ThiS is a small sulfur carrier protein of thiamine biosynthesis, and the version used here as a target came from Gammaproteobacteria. The site addressed was a surface made mostly of loops and helical segments, on which exposed hydrophobic side chains lay among polar and charged ones.

The target sequence was: MIIRVNGQPRDIPESCSAQHLITLLEMQNDKIAMEVNLEIVPRSTYSDFILKADDNVEIVRAIGGGKL

The starting binder was a nanobody of 121 residues: QVQLQESGGGLVQAGGSLRLSCAASRSIDSLGNINWYRQPPGMQRELVATIDSNDKTYYADSVKGRFTISRDRARNTVYLQMNSLKPEDTGVYYCNALELIRGTRRAYNYWGQGTQVTVSS

This is the structural model for those sequences.
Amino acid sequence: MIIRVNGQPRDIPESCSAQHLITLLEMQNDKIAMEVNLEIVPRSTYSDFILKADDNVEIVRAIGGGKL
Amino acid sequence: QVQLQESGGGLVQAGGSLRLSCAASRSIDSLGNINWYRQPPGMQRELVATIDSNDKTYYADSVKGRFTISRDRARNTVYLQMNSLKPEDTGVYYCNALELIRGTRRAYNYWGQGTQVTVSS
Repeated sequence: MIIRVNGQPRDIPESCSAQHLITLLEMQNDKIAMEVNLEIVPRSTYSDFILKADDNVEIVRAIGGGKL
Repeated sequence: QVQLQESGGGLVQAGGSLRLSCAASRSIDSLGNINWYRQPPGMQRELVATIDSNDKTYYADSVKGRFTISRDRARNTVYLQMNSLKPEDTGVYYCNALELIRGTRRAYNYWGQGTQVTVSS
């Protein structure tokens, strides 16, 4: 099925979870925030949250605090 | 409740082949996506392959052309055929199944215990 991730179309499995998506994108180790259709998806729910065709997914990385 | 049991892991020489099996305690036709993940030593779990409810398959770039996921509905089993194995394929391989809760965006998540694959040079 096709969804949009940060404005780019992506073909993912049917009934793909939010956790599965971040694993496909190799972001499983990143500190991220996710919105699906403008609604926040808490990270604690990623393994249970199921994406649907034509979902608009926005993923942002947390701003890193550099040490100097 | 679904029980998943992996088997078929072991020690193999580089360039060799293994076939992993994931046996389910319930019909795999009622499960959504069935996935293989692996955890290399000292690394996080990564997706290897997926077969969806429509038999569409997806592979990590690192295994494309070498690994094949398939299912046997009569045996309630999903296979991962691993060819042209490399030392970097070493890790614990996990079977995972998602079962959609009808009418929701939620799913039950089932995991097997894992099977060790070691590829020696």

Residues were numbered sequentially along each chain, without an antibody scheme. Initially, CDR1 and CDR2 faced the target stretch from D11 to S15, framework residue L47 rested on the target helix bearing H20, T23 and L24, and CDR3 ran alongside target residues S47 to D55. All structures and effects on binding described here came from computation, and none from experiment.

The first candidate, G32S/Y58I, was superior to the starting design by the score and became the current lead. In CDR2, Y58 had reached target D11, I12 and P13, whereas isoleucine settled against target P13, H20 and L24, a largely nonpolar patch that plausibly suited a branched aliphatic group. Binder N35 also gained a hydrogen bond to target H20. S32 in CDR1 only grazed target S15, but its contribution could not be separated.

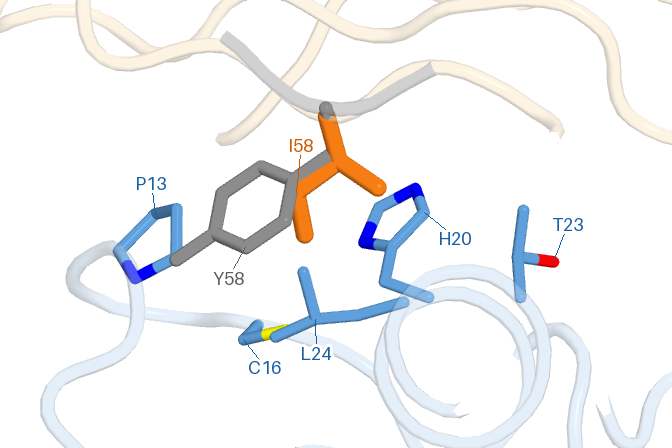
Y58I near target P13, H20 and L24, with the old binder laid onto the new pose (old side chain gray, new orange, target residues blue). Dashes in these pictures mark polar contacts in a single prediction; the text goes by what most predictions agree on, which may be fewer bonds.

The calculation disfavored K56Y/I58Y. Both CDR2 residues had touched target P13, and the candidate could not be placed on the target with confidence. Two aromatic rings may have been too bulky for this arrangement, although the starting design had accommodated Y58.

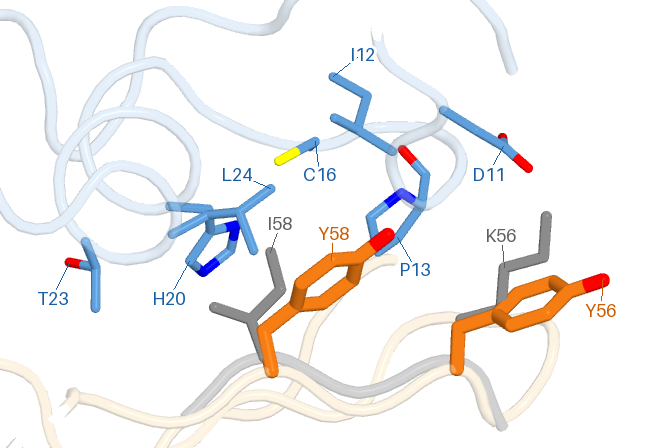
K56Y/I58Y laid onto the earlier pose, near target D11, P13, H20 and L24.

In CDR3, L98E/L100R was predicted to weaken binding. L100 had rested on target I50, while L98 lightly brushed target S17, H20, S47 and I50. No reliable complex emerged, so a penalty for bringing charges near the hydrophobic target I50 remained conjecture.

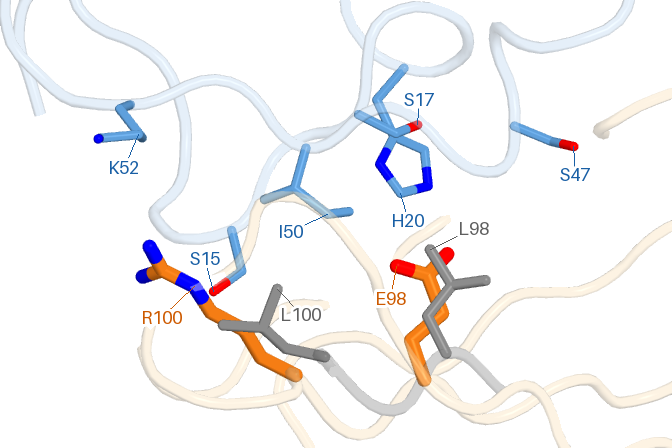
L98E/L100R with target S17, H20, S47 and I50.

The single mutation N54G left the score essentially unchanged and was not retained. This CDR2 asparagine had made only glancing contact with target E14, and glycine made no steady contact, suggesting a dispensable side chain. A backbone hydrogen bond between binder A107 and target D48 also disappeared, at no evident cost.

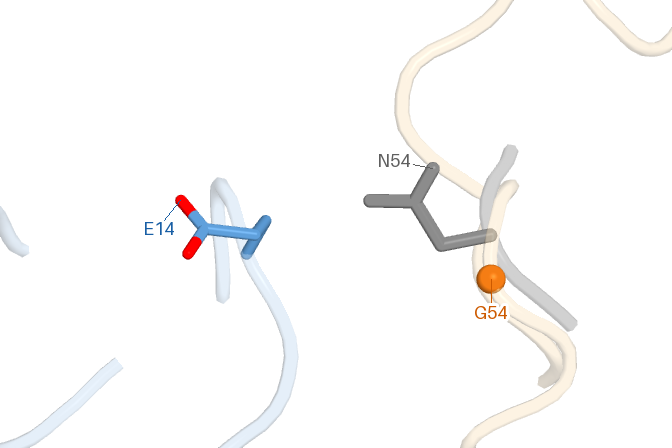
N54G beside target E14.

R106T was strongly disfavored by the calculation. The CDR3 arginine had formed a salt bridge with target D48, which a short, neutral threonine could not reproduce, and no dependable binding mode was found. Because the mutation stood alone, it gave direct evidence that the prediction depended on this position.

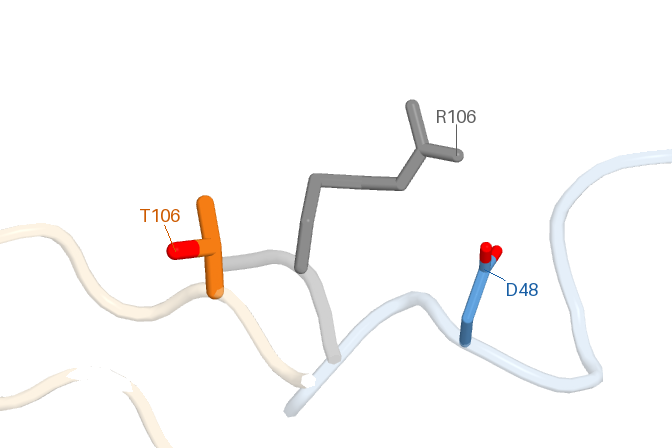
R106T laid onto the earlier pose, beside target D48.

The pair N33T/D52N was predicted to strengthen binding and was carried forward. In CDR1, T33 kept the contact with target H20 and added one with target S15. In CDR2, N52 preserved the hydrogen bond to the backbone of target E14 but no longer leaned on target P13. Closer packing by threonine, or removal of a negative charge near the target glutamate, could have explained the gain.

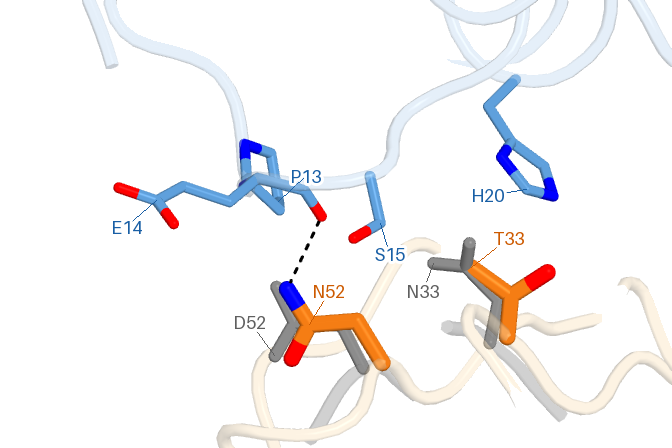
N33T/D52N with target P13, E14, S15 and H20.

Against this new lead, I58F/R105I/N109H was far inferior by the score. R105 in CDR3 had lain against target F49 and K52, hydrogen-bonded to the backbone of target I50 and formed a salt bridge with target D55. Isoleucine offered neither that reach nor that charge. The candidate's placement was uncertain, however, and the larger ring at 58 or the replacement of N109, which had skimmed target S47 and D48, may also have mattered.

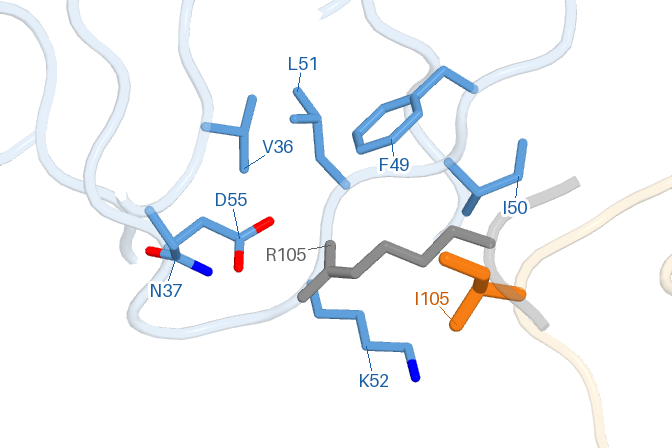
R105I laid onto the earlier pose, among target F49, I50, K52 and D55.

N52R/L100I was predicted to weaken binding greatly. It altered both the hydrogen-bond partner of the target E14 backbone and a leucine lying on target I50, and it gave no trustworthy complex. A long arginine in place of a compact amide seemed the likelier disruption, though neither mutation was tested alone.

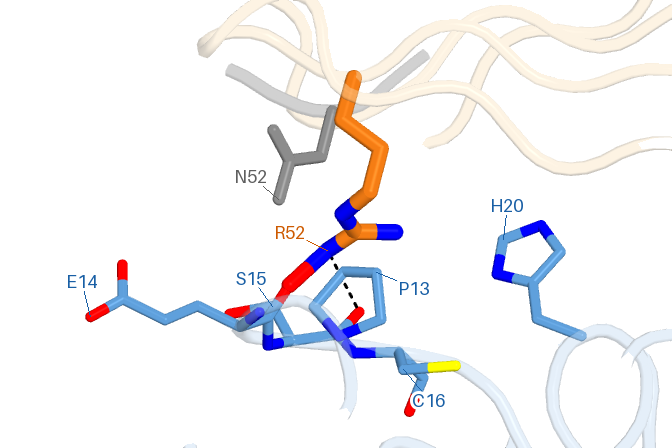
N52R near target P13, E14, S15 and H20.

The calculation favored K56D/R102K, which became the current lead. Aspartate at 56 touched target P13 as lysine had, and position 102 in CDR3 had no persistent contact before or after. Elsewhere, binder K64 gained a salt bridge with target E26, but the contacts of the mutated residues themselves did not explain the improvement.

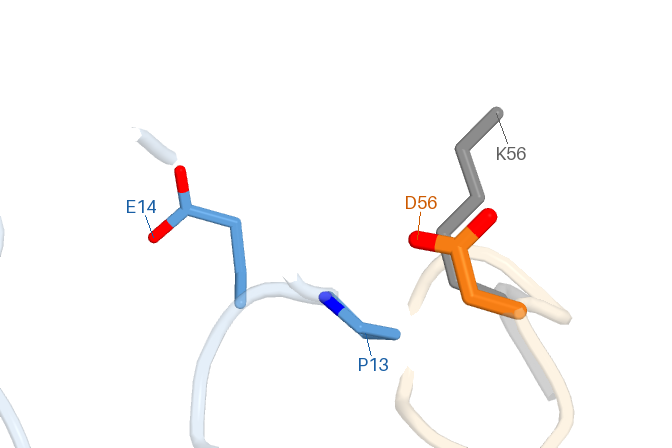
K56D beside target P13 and E14.

N52D/R105N proved markedly inferior by the score. It restored a negative charge near target E14 and removed the arginine that had spanned target F49, K52 and D55. Both changes could have worsened the fit to acidic parts of the site, but the modelled complex was too uncertain to confirm this.

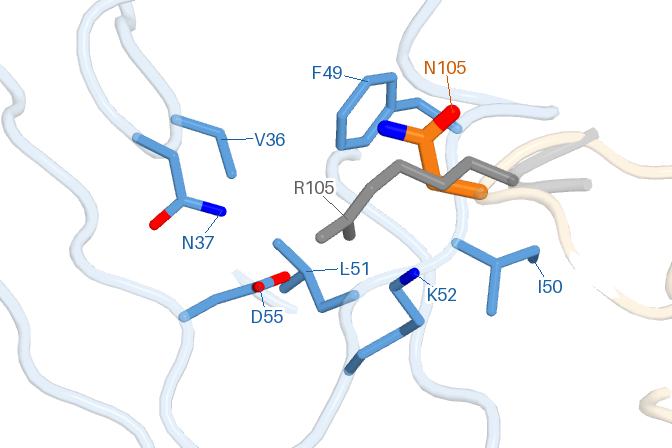
R105N among target F49, I50, K52 and D55.

A large loss of binding was predicted for S32E/I58W. Glutamate turned a marginal contact with target S15 into a hydrogen bond, while tryptophan stayed on the target helix but lost target P13. Binder T33 and N35 both disengaged from target H20, and binder L47 from target T23. The bulky indole may have displaced its neighbors, at a cost that the new hydrogen bond could not repay.

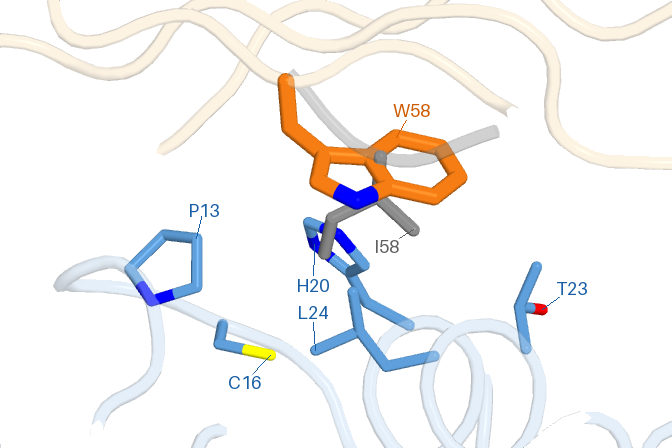
I58W with target P13, H20, T23 and L24.

N109Q, in CDR3, was favored by the calculation and entered the current lead. The asparagine had by then been hydrogen-bonded to target S47, and glutamine kept that bond while also lying against target S47 and D48. One extra methylene apparently allowed a closer fit without sacrificing the amide chemistry.

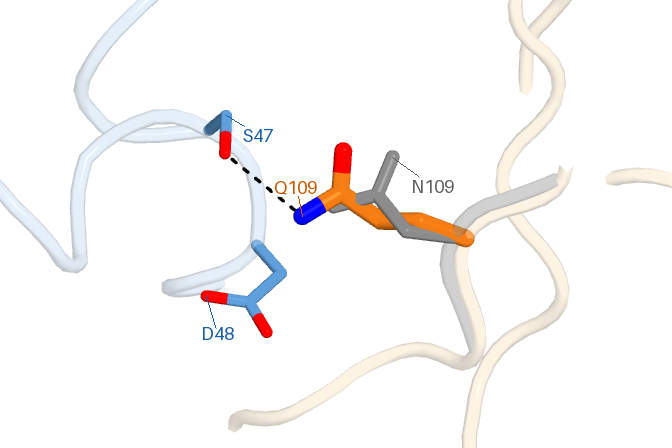
N109Q beside target S47 and D48.

The candidate S32G/D56N was heavily disfavored. Glycine gave up the light touch on target S15, N56 remained on target P13, and the salt bridge between binder K64 and target E26 was lost. These modest differences did not fully account for so large an effect, to which a more flexible CDR1 or the loss of charge at 56 might have contributed.

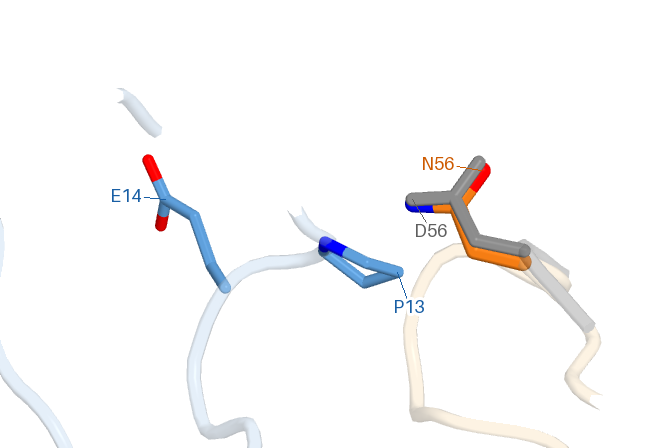
D56N beside target P13 and E14.

By the score, T33N/I58Y/L98K was far inferior to the current lead. All three original residues had bordered target H20, with I58 also covering target P13, T23 and L24. No convincing complex was obtained, perhaps because an aromatic ring and a new charge together disturbed the packing around the histidine.

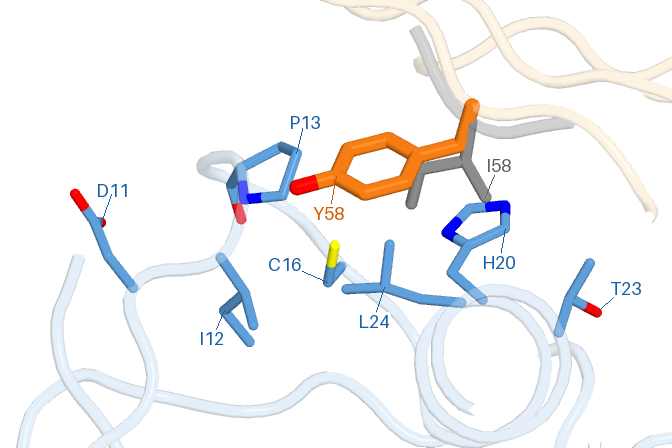
I58Y laid onto the earlier pose, near target P13, H20, T23 and L24.

Stronger binding was predicted for I28T/T50S/L100P, and all three mutations were kept. Position 28 in CDR1 made no steady contact in either form, S50 in CDR2 retained the hydrogen bond to target H20 without threonine's packing, and P100 withdrew from target I50. Elsewhere, binder T33, Y37 and R106 gained contacts with target S15, Q19 and T45, respectively, perhaps because a smaller residue at 50 or a stiffer CDR3 let the binder settle differently. Binder I58 lost target T23, and binder K64 lost its salt bridge with target E26, which therefore appeared nonessential.

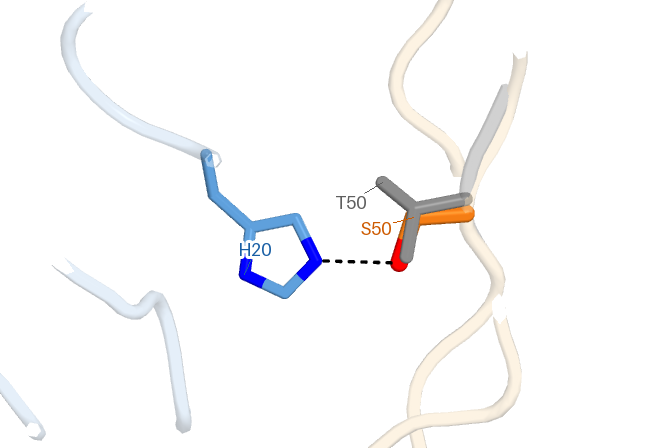
T50S beside target H20.

R106L/Q109T was inferior by the score. Leucine forfeited the salt bridge with target D48 and the packing against target T45 and F49, leaving only faint contacts. Threonine still touched target D48 but no longer hydrogen-bonded to target S47. Both losses were consistent with a need for long polar side chains along this part of CDR3.

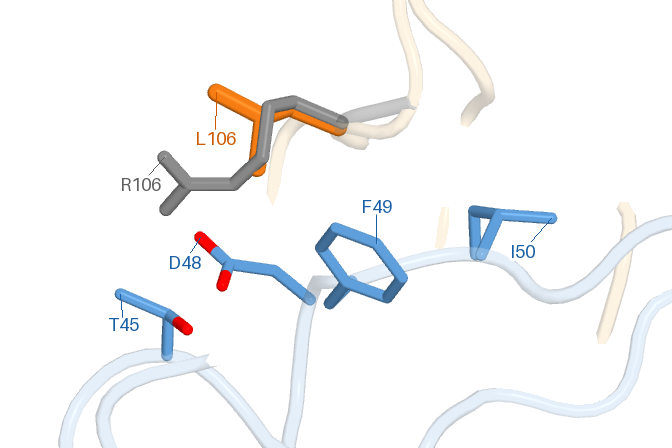
R106L with target T45, D48, F49 and I50.

The calculation was essentially indifferent to D56E/Y59G, and the current lead stood. E56 kept the charge and the contact with target P13, adding a hydrogen bond to the backbone of target E14, while CDR2 position 59 remained only marginally in touch with target T23. Either both mutations were nearly neutral or their effects cancelled.

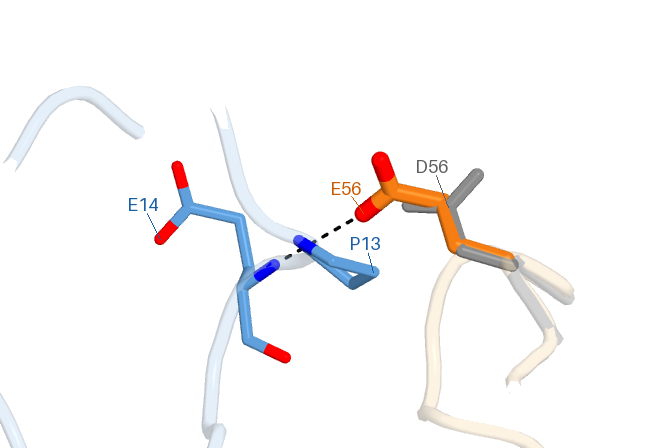
D56E beside target P13 and E14.

S50G/R106P was predicted to weaken binding severely. It removed the hydroxyl that had bonded to target H20 and the arginine that had paired with target D48, and the binder could not be positioned reliably. Proline may also have distorted the CDR3 backbone, which had been hydrogen-bonded to the target on either side of position 106.

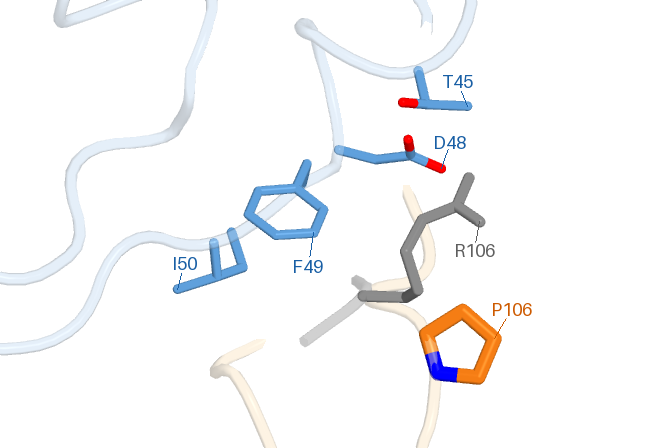
R106P laid onto the earlier pose, near target T45, D48, F49 and I50.

The calculation strongly disfavored I58F/R105Y. Like tryptophan before it, F58 contacted target H20, T23 and L24 but lost target P13. Binder D56 also left that proline and binder L47 lost a backbone hydrogen bond to target Q28, although binder S50 gained packing on target H20. Y105 kept the backbone pairing with target I50 and hydrogen-bonded to target N37 and D55, but could not form the salt bridge. Its new contacts evidently did not offset the candidate's combined losses.

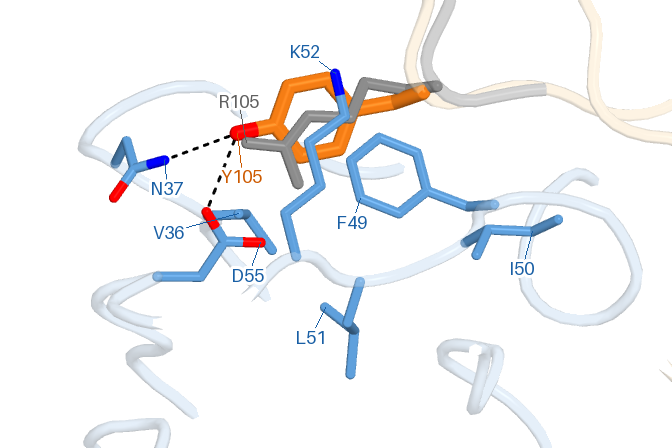
R105Y among target N37, F49, I50, K52 and D55.

The best design overall was thus the lead established by I28T/T50S/L100P. It carried I28T/G32S/N33T/T50S/D52N/K56D/Y58I/L100P/R102K/N109Q, was far superior to the starting nanobody by the score, and had a confidently predicted interface.

Its sequence was: QVQLQESGGGLVQAGGSLRLSCAASRSTDSLSTINWYRQPPGMQRELVASINSNDDTIYADSVKGRFTISRDRARNTVYLQMNSLKPEDTGVYYCNALEPIKGTRRAYQYWGQGTQVTVSS

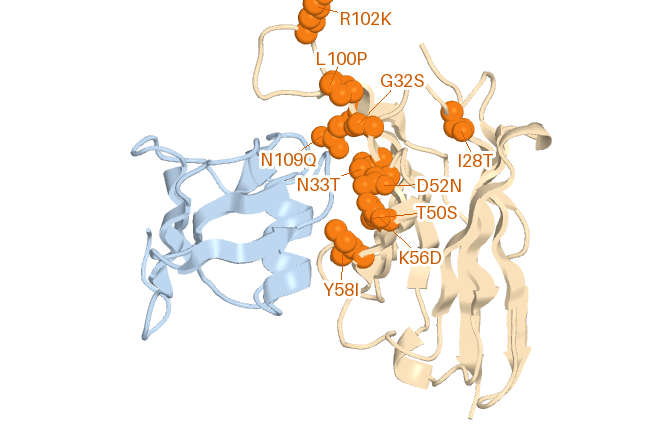
The whole final complex, with the target pale blue, the binder pale orange and the side chains that differ from the start as orange spheres.

Taken together, the predictions favored a binder that held two regions of ThiS with different chemistry. Around target P13 and H20 they favored compact side chains: isoleucine at 58 to bridge the proline and the helix, threonine at 33 for packing, N35 and a small hydroxyl at 50 to hydrogen-bond to the histidine, and a neutral amide at 52 for the backbone of target E14. Serine at 32 and an acidic residue at 56 accompanied the better designs, and framework residues Y37 and L47 covered more of the helix. Along target T45 to D55 they favored long polar side chains, with R105 and R106 paired to target D55 and D48, Q109 reaching target S47, and the backbone at 105 and 107 hydrogen-bonded to that of the target.

The changes to avoid, according to the same predictions, were replacing either arginine, returning to an aromatic residue at 58, and placing a charge at 52 or 98. Among these preferences only those at 106 and 109 were isolated by single mutations, and the rest were inferred from combinations.